# Mutating a minibinder against an outer membrane lipoprotein-sorting protein

The target is an outer membrane lipoprotein-sorting protein from Acidobacteriota.

Target sequence: MVRHLLRLIVVAAAAGSMATLHAKTPKAQGHPNVTATALQRFLARTDEPPVPYRALRHLEAQNPHFKQSAWMDVWTEFDRANGLRYRIVAEGGSSYIRGKVFLAALDGEQKMWTNREPQKASFTHDNYEFENGVVTPDGLTAVSVKPRRKDVLLVEGSIFVQPEDGDLARIEGKLSKPPSFWTRRVDIVRRYQRIAGERMPVSIESVAHVLIAGRSTFKMTYEYETVNGQHVGNPQPPHPPTGAAAAAAH

Starting binder: DLDGLSEEERLEYFKREFARVLRENGFEEFAEEQEKVKTPFEAFIVFLDSNGDKVFSNFGKLLAAL

Co-folded model of the target and the binder:
Amino acid sequence: MVRHLLRLIVVAAAAGSMATLHAKTPKAQGHPNVTATALQRFLARTDEPPVPYRALRHLEAQNPHFKQSAWMDVWTEFDRANGLRYRIVAEGGSSYIRGKVFLAALDGEQKMWTNREPQKASFTHDNYEFENGVVTPDGLTAVSVKPRRKDVLLVEGSIFVQPEDGDLARIEGKLSKPPSFWTRRVDIVRRYQRIAGERMPVSIESVAHVLIAGRSTFKMTYEYETVNGQHVGNPQPPHPPTGAAAAAAH
Amino acid sequence: DLDGLSEEERLEYFKREFARVLRENGFEEFAEEQEKVKTPFEAFIVFLDSNGDKVFSNFGKLLAAL
């Protein structure tokens, strides 16, 4: 069990063999280096182009110290020609969280695609050092990632890849640089699934440790309707349309 | 423990602490403004966004890179 990353996992991981994470990966005498192979396969995939999709996202945020919370249901569409677009279906809770947190994050994500900048922070040797992998109880290969620089777009922690093809399944880490003087630490868990043959994000969870404001949580989940032109689901917003979306329905 | 305070007491606690931290870190003008604001949580969020700490936008950029 990785001590820092355990605080990001909502469900207690199966006994991650505390002793085995302390124990160095034994030198493989007479064994194939299966963890190095999984890492090599992962690195070979980092140049794959993003695929178009349509997904219903659900965003939530909470700050217990202020008794503030918000949620938002958002249709998002992506393609390389037009970037990321989104439409709010329904929302509730703090208008400041919705406007300044949720929409700021969606707009930031959109701007990265519009500016063609995601490669500047991708998991490559330009941005990261990769260290010895460890096979986890669930059969993934955990690879330690260390940023080569302090940057708010880089993470420190572990990636978890499929041993067979190096496909990314999970990231557990913290931001390599505190985003601000006020936001001292942000811990994240990002999860992926293979959908229509493509690695697609399905969730991000984060805990921000903010001066005075205390611990703030954020969660976003993705439910896909289409991936790479293939119909893969029929997500339904859990709340009736609100605001502009309700007006447009008339 | 903030849970034992009324909503008004929580707001005043936050206003004082936020202003104090702002002064200690050289944001005197904003500290004076924060003491006058009626909605300190919203002012805190706006301050984070408006003072070059693009925390939430940068989190969005991170999501694109991940």
């Amino acid at each position: 069990m990785v001590r820092h990353l355990l605080r990001l996992i909502v469900v207690a991981a199966a006994a991650g063999s505390m002793a085995t994470l302390h124990a160095k990966t034994p030198k493989a005498q007479g064994h194939p280096n299966v963890t190095a192979t999984a890492l090599q396969r992962f690195l070979a995939r980092t140049d794959e182009p993003p695929v178009p999709y349509r997904a219903l996202r659900h965003l939530e945020a909470q700050n217990p110290h202020f008794k503030q919370s918000a949620w938002m249901d958002v249709w998002t569409e992506f393609d390389r020609a037009n970037g990321l677009r989104y439409r709010i279906v329904a929302e509730g809770g703090s208008s400041y969280i919705r406007g300044k947190v949720f929409l700021a994050a969606l707009d930031g994500e959109q701007k990265m695609w519009t500016n063609r900048e995601p490669q500047k922070a991708s998991f490559t040797h330009d941005n990261y050092e990769f260290e010895n992998g460890v096979v986890t109880p669930d059969g993934l290969t955990a690879v330690s990632v260390k940023p080569r620089r302090k940057d708010v777009l880089l993470v420190e922690g572990s990636i978890f890849v499929q041993p067979e093809d190096g496909d990314l399944a999970r990231i557990e880490g913290k931001l390599s640089k505190p985003p601000s003087f006020w936001t001292r630490r942000v811990d994240i868990v990002r999860r992926y699934q293979r959908i229509a043959g493509e690695r697609m994000p399905v969730s991000i969870e984060s805990v921000a440790h903010v001066l005075i404001a205390g611990r703030s949580t954020f969660k976003m989940t993705y439910e896909y309707e289409t991936v790479n032109g293939q119909h893969v689901g029929n997500p339904q917003p859990p709340h009736p349309p609100t605001g502009a979306a309700a007006a447009a329905a008339h | 423990d903030l849970d034992g305070l009324s909503e008004e007491e929580r707001l005043e606690y936050f206003k004082r602490e936020f202003a104090r931290v702002l002064r200690e870190n050289g944001f005197e003008e904003f500290a004076e403004e924060q003491e006058k604001v009626k909605t300190p949580f919203e002012a805190f969020i706006v301050f984070l966004d408006s003072n070059g700490d693009k925390v939430f936008s940068n989190f969005g950029k991170l999501l694109a890179a991940l």

Every structure and binding outcome here is a computed prediction, with no measurement behind it.

## Trial 1: N51D

Q: Binder N51 sits in a loop and makes no lasting contact with the target. Which way does predicted affinity move with N51D?

A: Sharply upward, and this design becomes the running best. D51 hydrogen-bonds to target S180 and rests against target W182, which also gains a hydrogen bond from binder S50. The carboxylate, a good acceptor, probably helps secure this target loop.

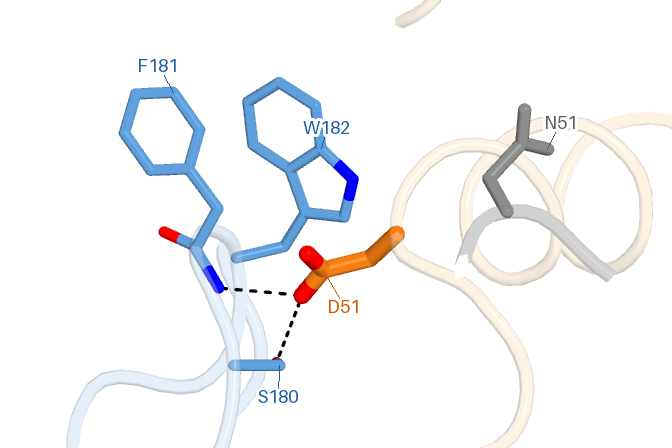
N51D with target S180, F181 and W182, showing the old side chain in gray, the new in orange and target residues in blue. Each close-up shows one of several predicted models, with close polar atoms joined by dashes; the description keeps to bonds found in a majority of the models.

## Trial 2: E17D

Q: E17, in binder helix 1, lies against target I212. If you try E17D, what do you anticipate for binding?

A: A predicted decline, so E17 stays. D17 still reaches target I212, and the contacts offer no clear explanation. Aspartate's poorer fit in helices may be responsible.

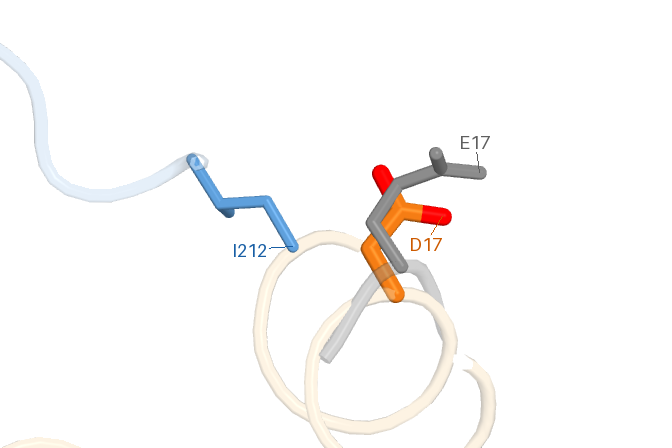
E17D beside target I212.

## Trial 3: G60L

Q: G60, in binder helix 4, grazes target A105, G108 and E109. Is the target bound less tightly after G60L?

A: Yes, far less tightly in the prediction, and glycine stays. L60 presses on target A104 and A105, the binder shifts, and its D51 loses the hydrogen bond to target S180. There seems to be little room for a side chain against this target helix.

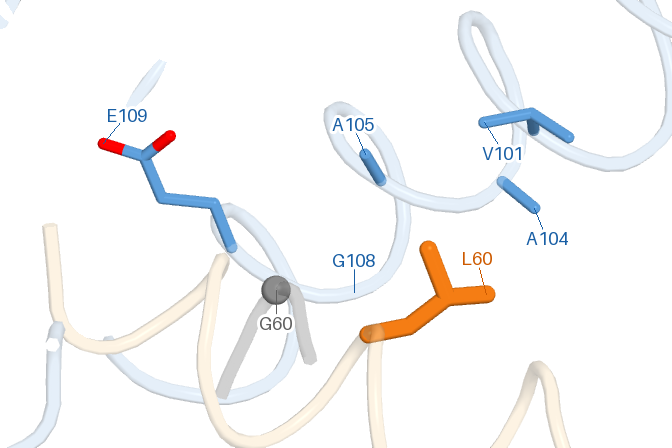
G60L with target V101, A104, A105, G108 and E109.

## Trial 4: G60H

Q: Take the same binder glycine, skimming target A105, G108 and E109. Does G60H do anything to binding at all?

A: Yes, it weakens predicted binding and is dropped. H60 meets target G108, the binder moves again, and its D53 loses a salt bridge to target K100. Since both polar and nonpolar replacements suffer, bulk is the likely problem.

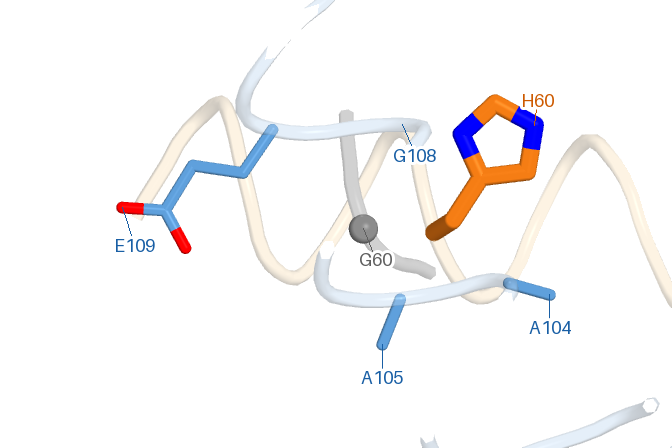
G60H with target A104, A105, G108 and E109.

## Trial 5: F44N

Q: F44, in binder helix 3, sits against target F66 and A213. In which direction does F44N take the computed affinity?

A: Downward, so F44 remains. N44 only brushes target Y96, and the binder settles differently. A small amide presumably cannot replace a ring on this hydrophobic patch.

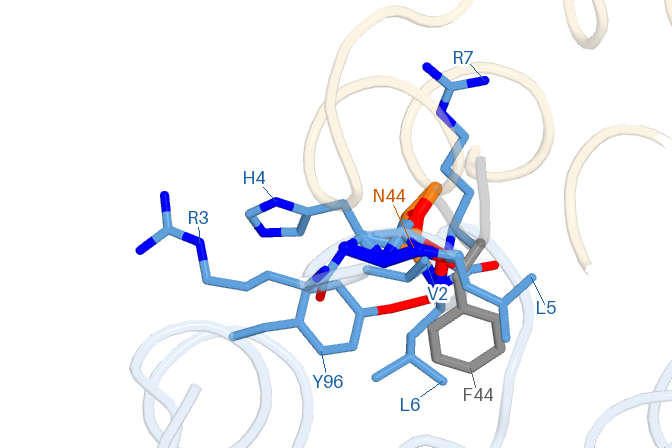
F44N with target Y96 and the target stretch from V2 to R7.

## Trial 6: F59Y

Q: F59, in binder helix 4, contacts S206 and F218 on the target's strands. What would you expect of F59Y?

A: An improvement in predicted binding, giving a new running best. Y59 keeps the contact with target F218 and hydrogen-bonds to target S206. Tyrosine appears to suit a surface that offers a partner for both its ring and its hydroxyl.

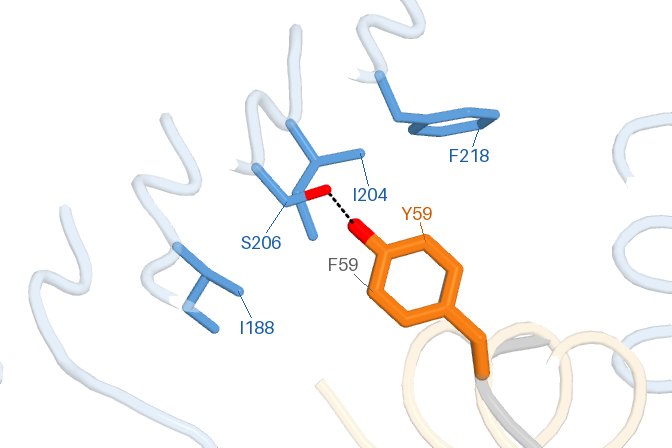
F59Y among target I188, I204, S206 and F218.

## Trial 7: F14V

Q: F14, in binder helix 1, leans on target F66. Does the binder hold less tightly after F14V?

A: No, about as tightly by prediction, and the running best keeps F14. V14 still touches target F66, suggesting that a smaller hydrophobic group suffices here.

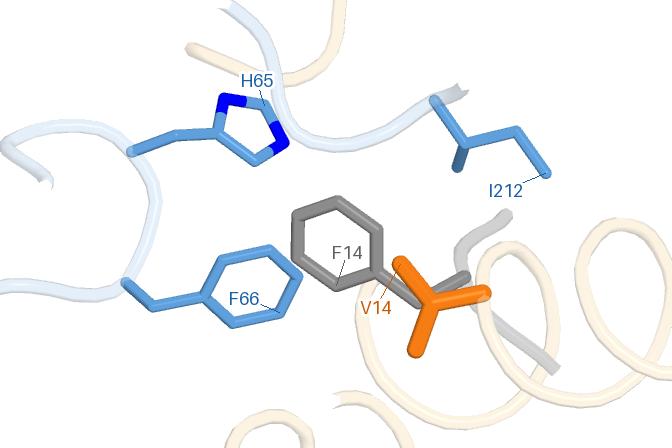
F14V with target H65, F66 and I212.

## Trial 8: F14Y, F27Y and F47Y

Q: Binder F14 touches target F66, binder loop residue F27 touches target F181, and F47 in binder helix 3 touches target W182, V210 and A213. Do F14Y, F27Y and F47Y together affect binding?

A: Yes, they strengthen it in the model, and all three are carried forward. Y14 adds target I212, while Y27 stays on target F181. Y47 lies against target W182 and L211, with a backbone hydrogen bond to the former and a hydrogen bond to the latter's backbone. Extra packing and polar bonds may both help, but no single mutation can take the credit.

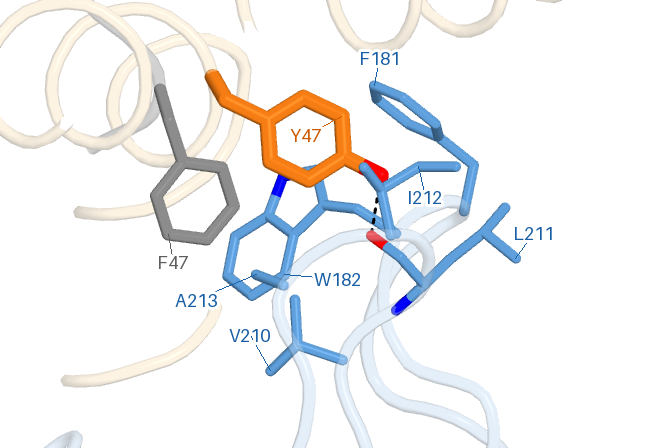
F47Y with target F181, W182 and V210 through A213.

## Trial 9: Y14S, K61E and L62I

Q: Binder Y14 contacts target F66 and I212. In binder helix 4, K61 meets target G108 and M112, and L62 meets target L153. Where does predicted affinity go with Y14S, K61E and L62I?

A: Steeply downward, and none is kept. S14 has no stable contact, E61 retains only target M112, and I62 touches target V152, L153 and L175. Lost packing around target F66 is a plausible cause, though the charge reversal or isoleucine's branching within a helix could contribute.

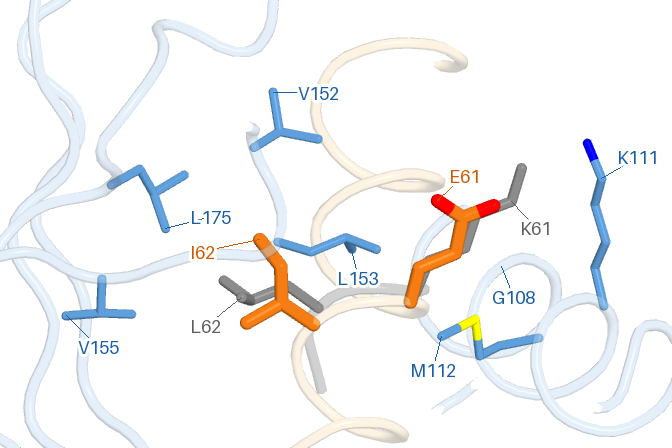
L62I and K61E with target G108, M112, V152, L153 and L175.

## Trial 10: F18K

Q: F18, in binder helix 1, nestles against target F66, I212 and A213. What outcome do you anticipate from F18K?

A: A large decline in predicted binding, so F18 stays. K18 reaches target W182 and I212 but gives up target F66 and A213. Binder R10 also loses its hydrogen bond to the backbone of target H65. Trading a ring for a charge is probably costly in such nonpolar surroundings.

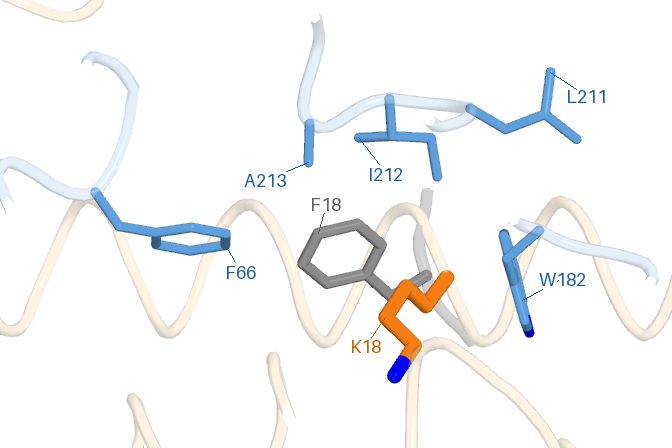
F18K among target F66, W182, L211, I212 and A213.

## Trial 11: Y27S

Q: Binder loop residue Y27 rests on target F181. Is the target held less tightly after Y27S?

A: No, the modelled hold is about equal, and the running best is unchanged. S27 scarcely reaches target F181, so this ring contact looks dispensable.

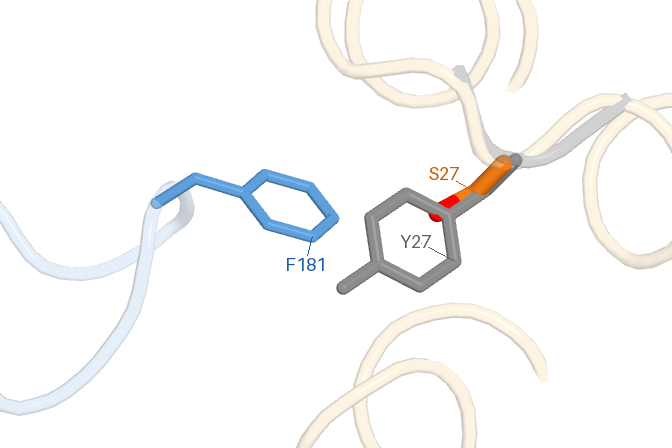
Y27S beside target F181.

## Trial 12: F18L, S57K and L62A

Q: Binder F18 contacts target F66, I212 and A213. In binder helix 4, S57 grazes target A104 and G108, and L62 touches target L153. Do F18L, S57K and L62A change binding at all?

A: Yes, they greatly weaken predicted binding and are discarded. L18 keeps only target I212, K57 remains marginal, and A62 exchanges target L153 for V152 and L175. Shrinking two hydrophobic side chains may explain the loss, but their effects cannot be separated.

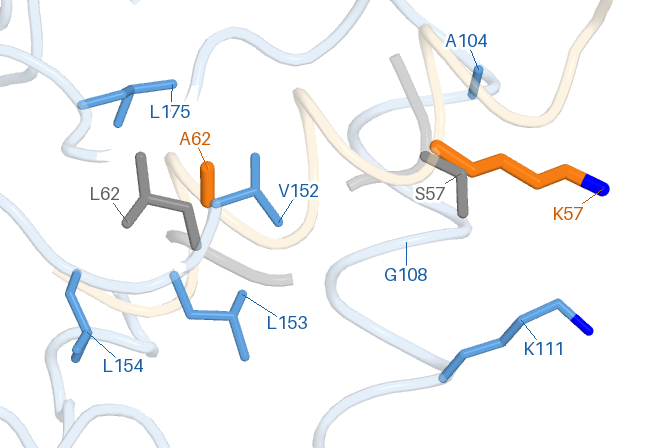
L62A and S57K with target A104, G108, V152, L153 and L175.

## Trial 13: E17K

Q: Return to binder E17, against target I212. Which way does computed affinity move with E17K?

A: It stays about put, and E17 is retained. K17 also touches target I212. Given the decline with aspartate, side-chain length or helix preference seems to matter more than charge.

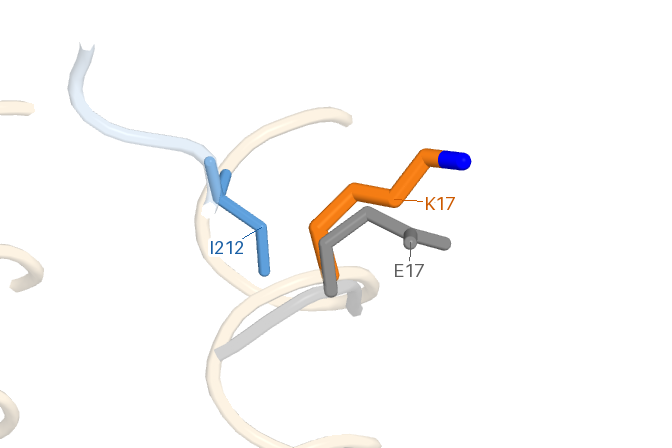
E17K beside target I212.

## Trial 14: F18L, L48K and S50L

Q: Binder F18 sits on target F66, I212 and A213. In binder helix 3, L48 contacts target Y96 and W182, while S50 touches target F181 and hydrogen-bonds to target W182. What do you expect from F18L, L48K and S50L?

A: A steep predicted decline, leaving the running best as it is. The binder shifts, L18 again keeps only target I212, K48 merely skims target W182 and T183, and L50 touches target W182 without the hydrogen bond. Any of these losses could matter. F18L appears in two large declines, but always with other mutations.

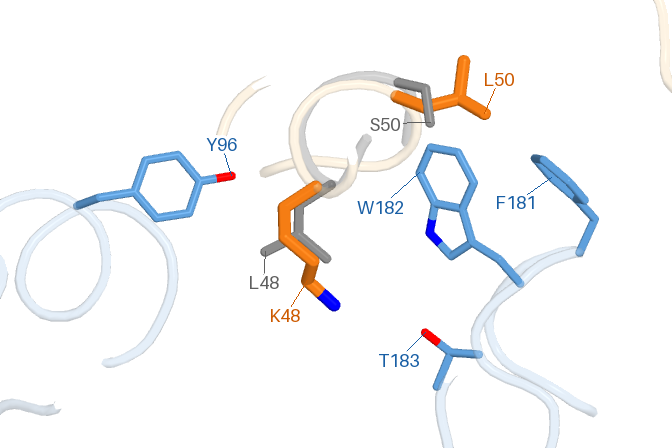
L48K and S50L with target Y96, F181, W182 and T183.

## Trial 15: Y47F

Q: Binder Y47 lies against target W182 and L211 and hydrogen-bonds with both. Is the target bound less tightly after Y47F?

A: No, about equally tightly in the prediction, and Y47 stays. F47 loses target L211 but keeps its packing and backbone hydrogen bond with target W182. This hydroxyl therefore seems unnecessary for the gain in trial 8.

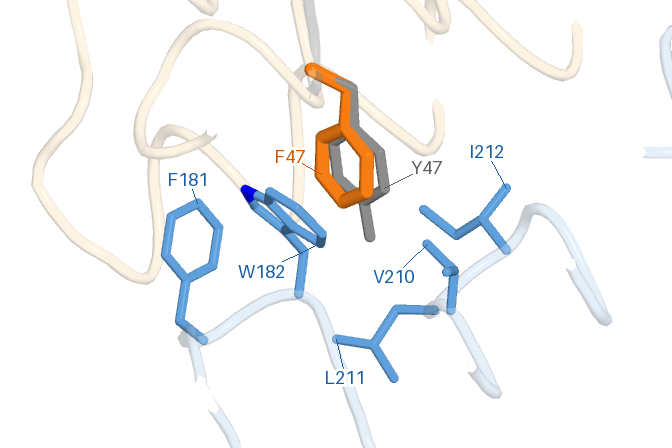
Y47F with target F181, W182, V210, L211 and I212.

## Trial 16: D49K, S57K and L63K

Q: D49, in binder helix 3, hydrogen-bonds to target Y96. In binder helix 4, S57 brushes target A104 and G108, while L63 contacts target I204 and M220 and makes a backbone hydrogen bond to target R190. Do D49K, S57K and L63K have any effect?

A: Yes, predicted binding becomes far weaker, and all are dropped. The binder moves, K49 and K57 find no lasting partner, and K63 just reaches target N115. Losing a hydrophobic anchor may be responsible, as may adding positive charge near target K100 and K111.

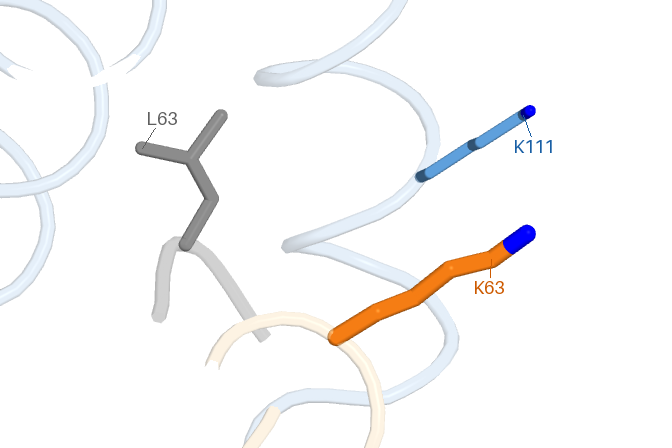
L63K with target K111.

## Trial 17: N25Q

Q: N25, in binder helix 1, touches target F181. In which direction does N25Q move predicted affinity?

A: Essentially nowhere, so N25 remains. Q25 makes the same contact, suggesting that either amide fits.

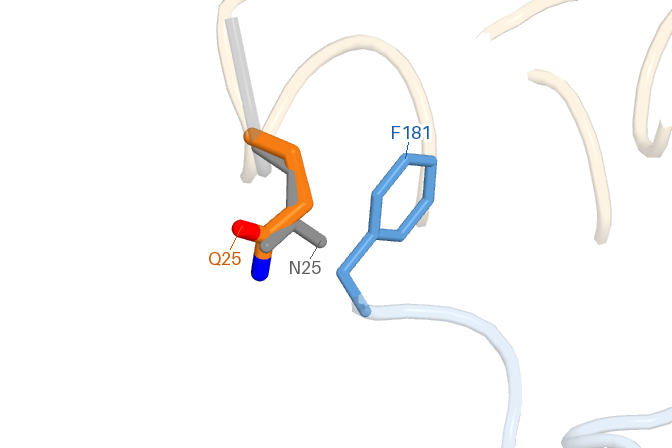
N25Q beside target F181.

## The overall best design

The design from trial 8 is the overall best. It carries F14Y, F27Y, F47Y, N51D and F59Y, has a confidently modelled interface, and is predicted to bind far better than the starting binder.

Final binder: DLDGLSEEERLEYYKREFARVLRENGYEEFAEEQEKVKTPFEAFIVYLDSDGDKVFSNYGKLLAAL

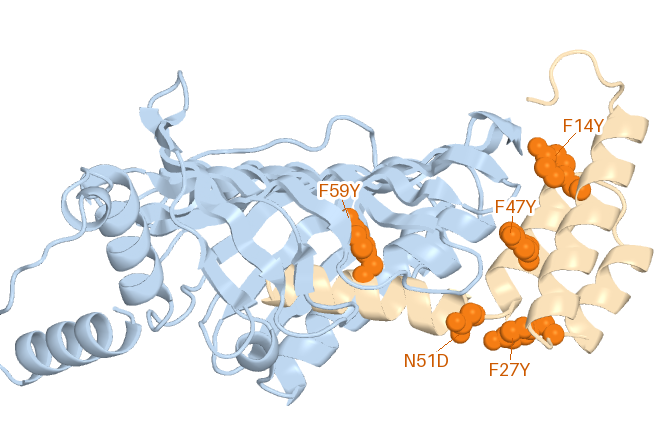
The final complex, with the target in pale blue, the binder in pale orange and side chains that differ from the start as orange spheres.

## What this target wants from a binder

The predictions favor aromatic rings at binder positions 18 and 44, covering the hydrophobic patch around target F66 and A213. They also appear to favor leucines at 48, 62 and 63, and hydrogen bonds from binder D49 and S50, although that evidence comes from combined mutations.

Two polar mutations improve predicted binding on their own. Tyrosine at 59 pairs with target S206 while its ring stays on target F218. Aspartate at 51 brings a large gain beside target S180 and W182, though its direct contacts do not persist in the final model. Tyrosines at 14, 27 and 47 help as a group.

Some binder positions are forgiving: 14 accepts valine, 17 lysine, 25 glutamine, 27 serine and 47 phenylalanine. Elsewhere, the predictions favor keeping glycine at 60, where the target helix seems to leave little room, and avoiding aspartate at 17 and charged or small polar residues in place of the hydrophobic anchors.